Side-chain variation in a minibinder against a Paracoccaceae RNA-binding protein

The target is an RNA-binding protein from Paracoccaceae, or possibly one domain of it: MAETPEPQALRLDKWLFHIRAFKTRGLAAARIEGGGVRVNGQPVRKPGRSIRPGDQITLSAKGQLRALRVIGLGVRRGPASEAQALYEDLDEG

The starting design is an 86-residue minibinder: MSKKDRKRAKKLMKRAIKIFDKVEAKRGKGADKDFEEGMKLLRKVYEIYTPEMKKHLIDYMKDVAEKAPNEDFDELIEEFKRKLAQ

Backbone model:
């Protein structure tokens, strides 16, 4: 199991949940459907949109505009330190 | 961007998002003063943001414009795009 490769792609709603951008997957899905998310500059309204490491996410939610690069997809919604390893915050230089 | 600049940009952007959430809820109707206030905030944010963040800001503004039409706001989007292309 330790040698099982990480998936090559993950649903956008699940990834946003894994990174703790939203408390639930349902809240993530609702924000995507509401037009608050772009992937590589393209608006995305489907929560099941596949994303991959290297993709750039524009997220407007909870009074913040976040620019994120996908570093990893994760296997679960883990603690904050694990979640923070899955993305790079592009506004922090 | 310095830590101080990043904090200031986050505060300004938070205020702008609150305004534009209200504007979007009205679909832009009766929102001229809100647009004016929000645009002033976005100009300040634009001056602080790095070129990479300016691209994301412009994308956010396009999303607002799609939901809440406003001629001055459309012109601001084009102004920011032109400045970034320089």
């Amino acid at each position: 199991m330790a040698e099982t490769p990480e998936p090559q792609a993950l649903r956008l709603d699940k990834w946003l949940f894994h990174i703790r951008a939203f408390k639930t997957r349902g809240l993530a899905a609702a924000r995507i459907e509401g037009g608050g998310v772009r992937v590589n500059g393209q608006p995305v309204r489907k929560p099941g949109r596949s994303i991959r490491p290297g993709d750039q996410i524009t997220l407007s939610a909870k009074g913040q505009l976040r620019a994120l690069r996908v570093i990893g997809l994760g296997v679960r919604r883990g603690p904050a330190s694990e979640a923070q390893a899955l993305y790079e915050d592009l506004d922090e230089g | 961007m310095s830590k101080k600049d990043r904090k200031r940009a986050k505060k300004l952007m938070k205020r702008a998002i609150k305004i534009f959430d209200k504007v979007e809820a009205k679909r832009g109707k009766g929102a001229d003063k809100d647009f004016e206030e929000g645009m002033k905030l976005l100009r300040k944010v634009y001056e602080i943001y790095t070129p990479e963040m300016k691209k994301h800001l412009i994308d956010y503004m396009k999303d607002v414009a799609e939901k809440a039409p406003n001629e001055d706001f459309d012109e601001l989007i084009e102004e920011f795009k032109r400045k970034l292309a320089q």

All structures and outcomes here are computed rather than measured, so every statement about binding is a prediction.

The first variant, Glu52Ile in the binder's third helix, ranks better than the starting design. Both side chains lie against target Leu90, but isoleucine probably suits this nonpolar neighbour better than a carboxylate does. Binder His56 also gains a hydrogen bond to target Gln56. This variant becomes the baseline.

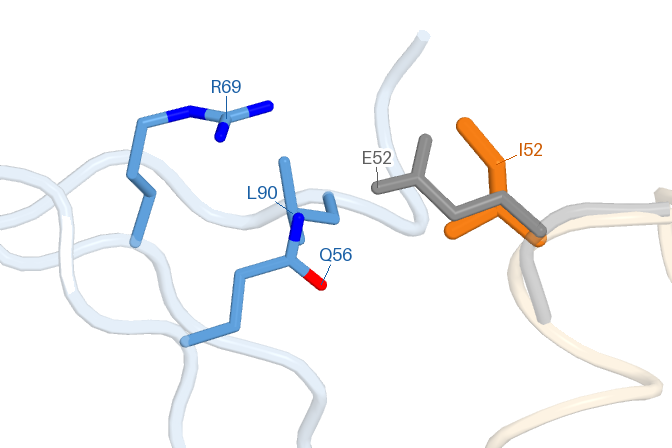
Glu52Ile, with the old side chain in gray, the new one in orange and target Gln56, Arg69 and Leu90 in blue. Each close-up shows one of several predicted models, with close polar atoms joined by dashes; some don't hold up in repeat predictions, and the text doesn't count them.

With Asp59Leu/Asp63Thr, further along the same helix, the modelled interface improves. Both aspartates form salt bridges with target Arg38. In their place, Leu59 rests against target Arg38 and Gly41 and makes a backbone hydrogen bond to the arginine, while Thr63 hydrogen-bonds to it too. Elsewhere, binder Arg6 and Ile17 lose their packing with target Glu92 and Leu65, respectively, and binder Lys67 is relieved of the nearby positive charge of target Arg31. Packing and neutral hydrogen bonds may serve better here than the salt bridges, and both mutations are carried forward.

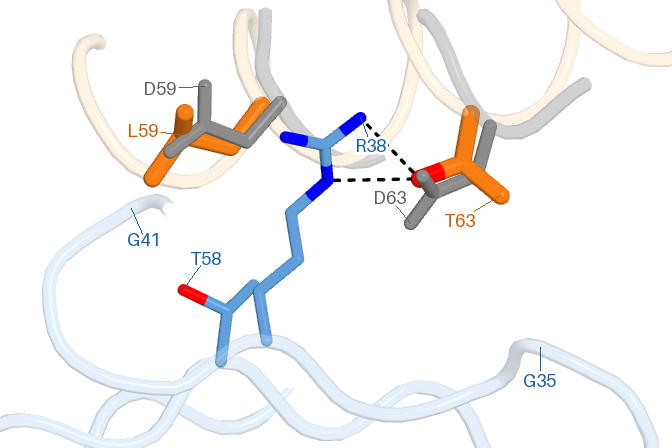
Asp59Leu/Asp63Thr beside target Gly35, Arg38, Gly41 and Thr58.

Tyr49Trp/Met53His ranks far worse than the new baseline and cannot be placed reliably on the target. The binder's loop residue Tyr49 only grazes target Leu65, whereas Met53, in the third helix, sits against target Ala67 and Asp91. A polar ring may fit poorly where flexible methionine lies, although the bulkier tryptophan could also be responsible.

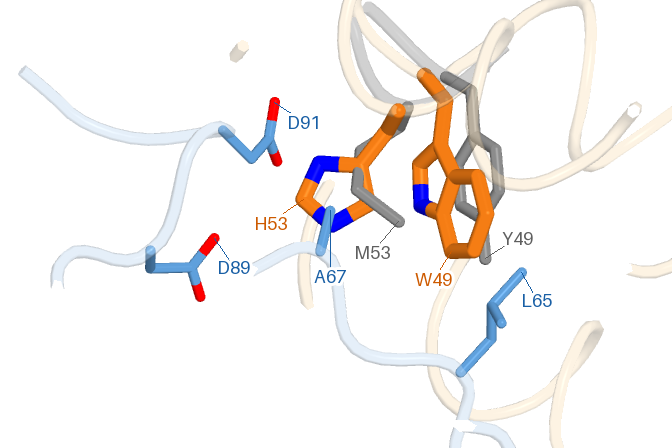
Tyr49Trp/Met53His with target Leu65, Ala67, Asp89 and Asp91.

Asn70Arg/Asp74Lys is predicted to be beneficial and joins the baseline. Binder position 70 lies in a loop and position 74 in the fourth helix, and neither touches the target consistently before or after mutation. The binder becomes more positively charged, but the contacts do not explain the gain.

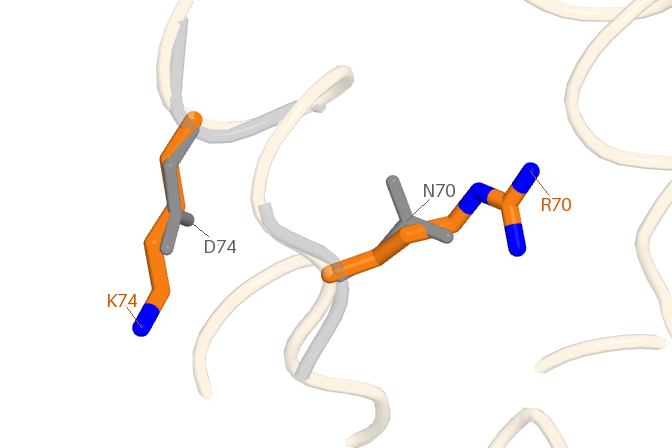
Asn70Arg/Asp74Lys, with no target residue close enough to be drawn.

In the first helix, Arg6Leu/Lys14Arg is predicted to be strongly deleterious, leaving no dependable model of the complex. In the baseline, binder Arg6 forms salt bridges with target Asp91 and Glu92, and Lys14 meets target Gly63. Leucine cannot pair with the acidic residues, which is a plausible cause, though the more conservative change at 14 is not tested separately.

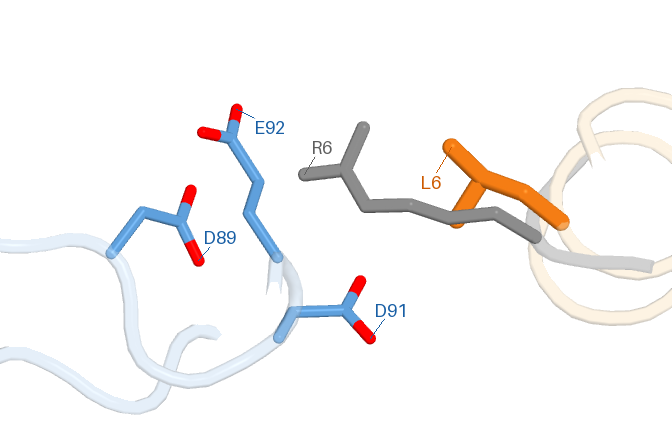
Arg6Leu laid onto the earlier design's pose, near target Asp89, Asp91 and Glu92.

Thr63Asn/Asp72Glu ranks worse. Binder Asn63 keeps the hydrogen bond to target Arg38, packs against it and adds a bond to the backbone of target Gly35, while binder Leu59 gains contact with target Thr58. Position 72, in the fourth helix, has no lasting contact in either form. The added contacts leave the decline unexplained and show that more interactions need not mean a better design.

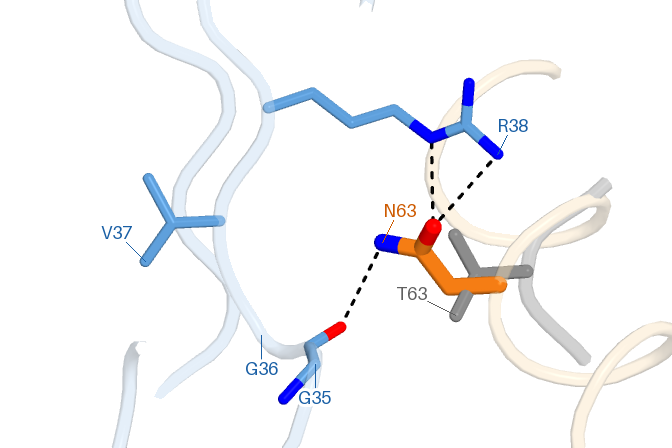
Thr63Asn alongside target Gly35, Gly36, Val37 and Arg38.

The single mutation Tyr60His makes the modelled interface deteriorate sharply. From the third helix, tyrosine covers target Ser60 and Leu65, whereas histidine reaches only Leu65. The smaller, more polar ring probably fills this surface less well, and here the loss can be assigned to one position.

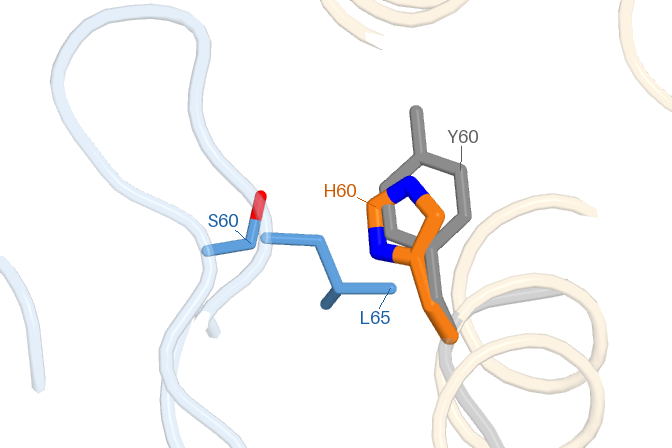
Tyr60His with target Ser60 and Leu65.

Lys10Asn/Ile52Trp ranks far below the baseline, and its position on the target is uncertain. Lys10, in the binder's first helix, has only marginal contact with target Gln64, while Ile52 lies against target Leu90. Tryptophan may be too large for that site despite being hydrophobic, and asparagine may also weaken the first helix.

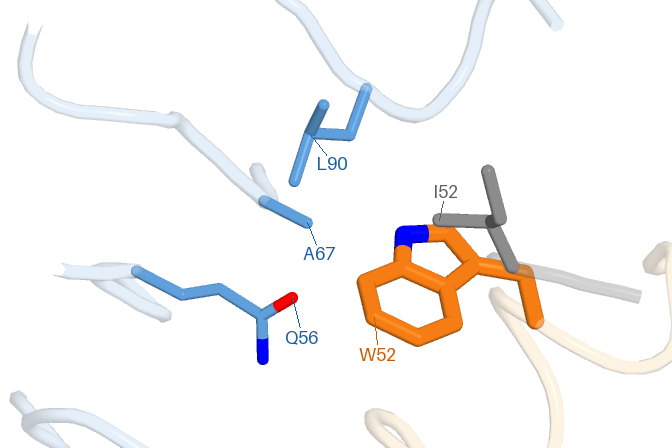
Ile52Trp near target Gln56, Ala67 and Leu90.

Lys10Tyr/Met53Val is also predicted to be strongly deleterious. Binder Tyr10 now packs against target Gln64, and binder Met1 reaches target Asp91. However, Val53 keeps only Asp91 and loses target Ala67, and binder Lys14 leaves target Gly63. The short, branched valine may lack methionine's reach, although a disturbance from the tyrosine cannot be excluded.

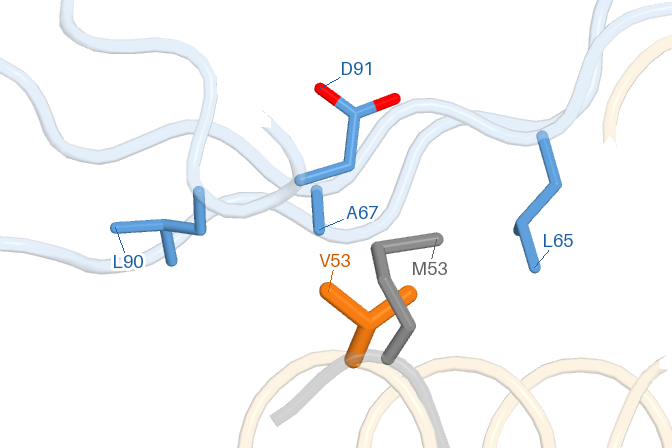
Met53Val among target Leu65, Ala67, Leu90 and Asp91.

Met53Leu/His56Tyr ranks far worse, with no trustworthy bound arrangement. In the baseline, binder His56 hydrogen-bonds to target Gln56 and Thr58 and shares target Ala67 with Met53, one helical turn away. The longer tyrosine is unlikely to reproduce those bonds, and leucine changes the shape of the adjacent packing, so either could contribute.

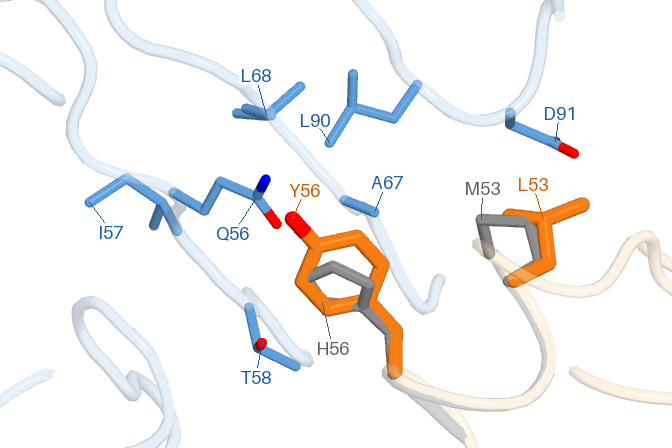
Met53Leu/His56Tyr laid onto the earlier design's pose, with target residues including Gln56, Thr58, Ala67 and Asp91.

Glu66Arg, late in the third helix, is predicted to be highly deleterious on its own. The baseline glutamate forms a salt bridge with target Arg38, and after the charge reversal the binder has no well-defined placement. Replacing attraction with repulsion beside that arginine is the likely reason.

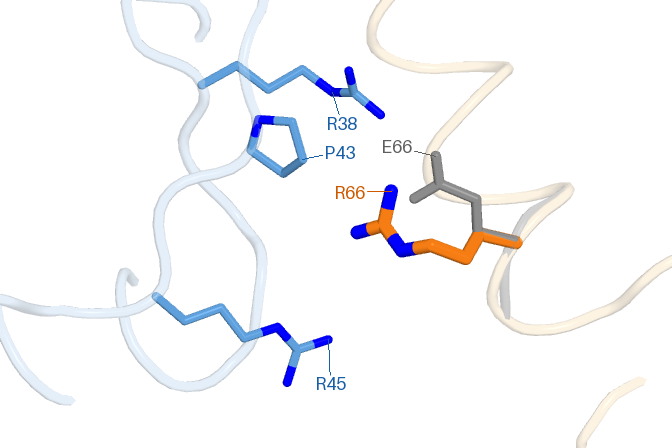
Glu66Arg superimposed on the earlier design's pose, near target Arg38, Pro43 and Arg45.

With Ile17Gln/Lys62Met, the modelled interface deteriorates. In the current baseline, Ile17 of the first helix lies across target Gly63, Gln64 and Leu65. Glutamine adds hydrogen bonds to the backbone of the first two but gives up Leu65. Binder position 62, in the third helix, only brushes target Arg38 in either form, so lost hydrophobic contact at 17 is the more evident, though unproven, explanation.

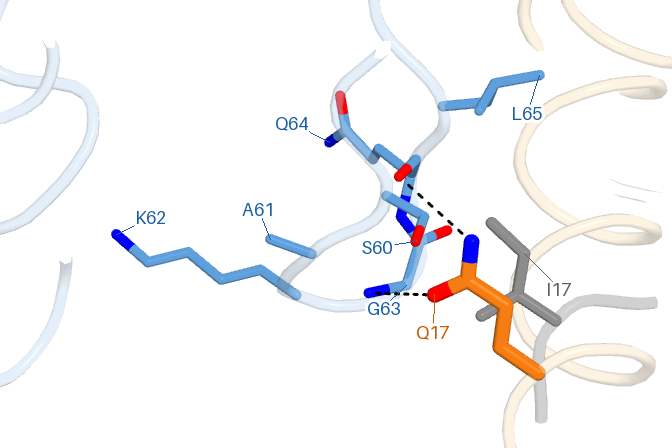
Ile17Gln beside the target segment from Ser60 to Leu65.

Arg6Met/Lys67Ala ranks worse than the baseline. Binder Met6 scarcely reaches target Asp91 and Glu92, and the salt bridges disappear. In the third helix, Ala67 loses the lysine's hydrogen bond to the backbone of target Gly34. Removing a like charge near target Arg45 and gaining contact between binder Met53 and target Leu65 apparently do not compensate.

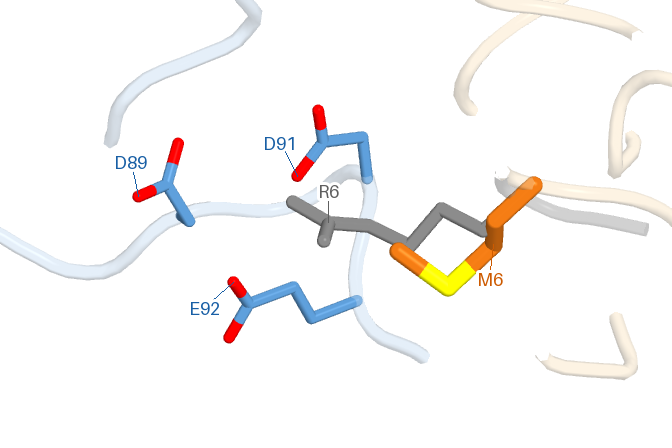
Arg6Met with target Asp89, Asp91 and Glu92.

Ile52Lys/Thr63Asp is predicted to be severely deleterious and yields no convincing complex. It places a charge at the binder position facing target Leu90 and replaces the threonine bonded to target Arg38. Since aspartate at 63 is compatible with a defined interface in the starting design, lysine is the stronger suspect, but the surrounding sequence now differs.

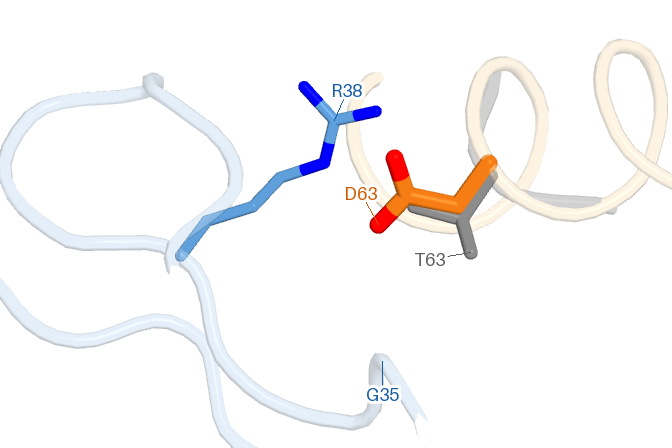
Thr63Asp laid onto the earlier design's pose, beside target Gly35 and Arg38.

Lys10Thr/Met13Phe, both in the first helix, ranks far worse, and its binding mode is unresolved. Binder Met13 rests on target Leu65 in the baseline, while Lys10 hardly engages target Gln64. A rigid phenyl ring may crowd the leucine, and threonine is less favourable in a helix than lysine.

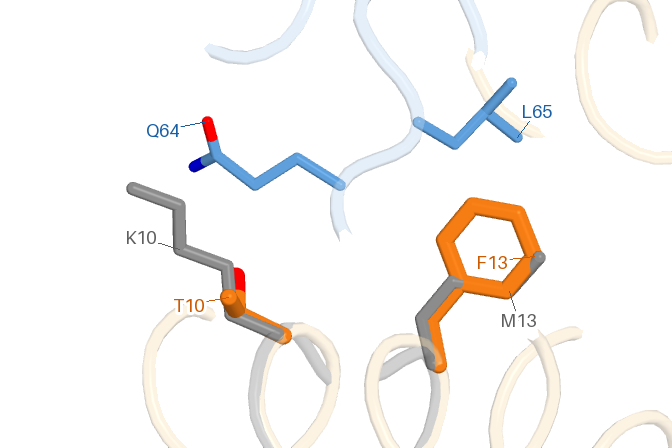
Lys10Thr/Met13Phe superimposed on the earlier design's pose, with target Gln64 and Leu65.

With Met53Arg/Leu59Glu, the modelled interface deteriorates greatly. Binder Arg53 retains contact with target Ala67 and Asp91 and adds a hydrogen bond to the backbone of target Leu65. Binder Glu59 keeps its contact with target Gly41 and the backbone bond to target Arg38, and bonds to target Thr58, but no longer packs against the arginine. The cost of partly burying two charges may outweigh the new bonds.

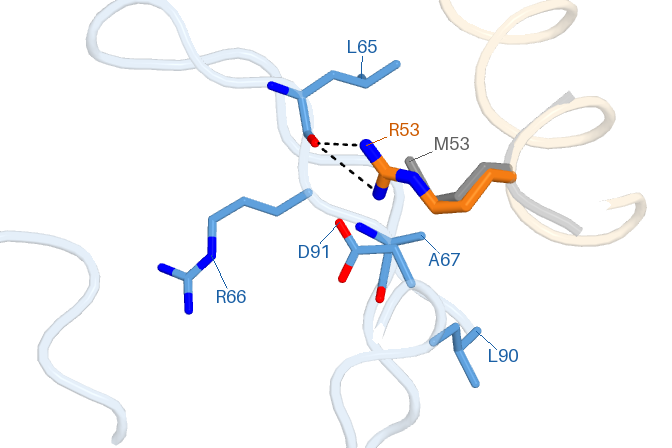
Met53Arg among target Leu65, Arg66, Ala67, Leu90 and Asp91.

The best design overall carries Glu52Ile/Asp59Leu/Asp63Thr/Asn70Arg/Asp74Lys, ranks far better than the start and has a confidently predicted interface. Its sequence is: MSKKDRKRAKKLMKRAIKIFDKVEAKRGKGADKDFEEGMKLLRKVYEIYTPIMKKHLILYMKTVAEKAPREDFKELIEEFKRKLAQ

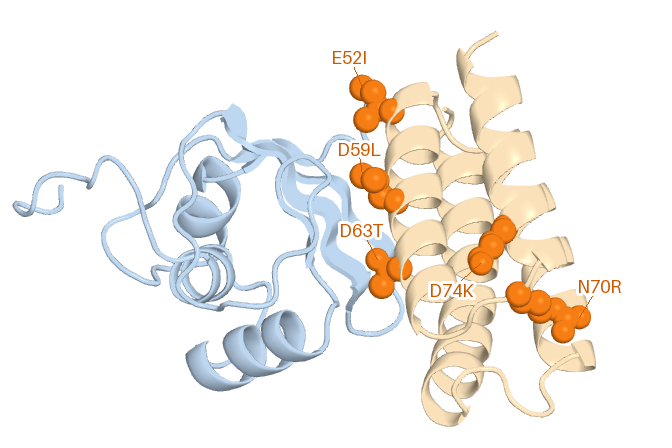
The final complex, with the target in pale blue, the binder in pale orange and the side chains that differ from the start as orange spheres.

Against this target, the predictions favour a binder whose first and third helices cover a nonpolar surface with well-fitted side chains. Binder Met13, Ile17, Leu57 and Tyr60 gather around target Leu65, Met53 covers target Ala67, and Ile52 meets target Leu90. Polar contacts complete the interface: binder His56 bonds to target Gln56 and Thr58, Arg6 pairs with target Asp91 and Glu92, and Lys67 reaches the backbone of target Gly34. Target Arg38 appears best served by a combination of hydrophobic Leu59, small polar Thr63 and acidic Glu66. The basic pair at binder positions 70 and 74 is favoured without a clear structural reason.

Single mutations give the firmest support, favouring isoleucine over glutamate at binder position 52, tyrosine over histidine at 60 and glutamate over arginine at 66. More tentatively, the paired mutations argue against replacing Met53, removing the charge at 6, introducing bulkier aromatic side chains at 13, 52 or 56, or trading nonpolar packing for extra hydrogen bonds.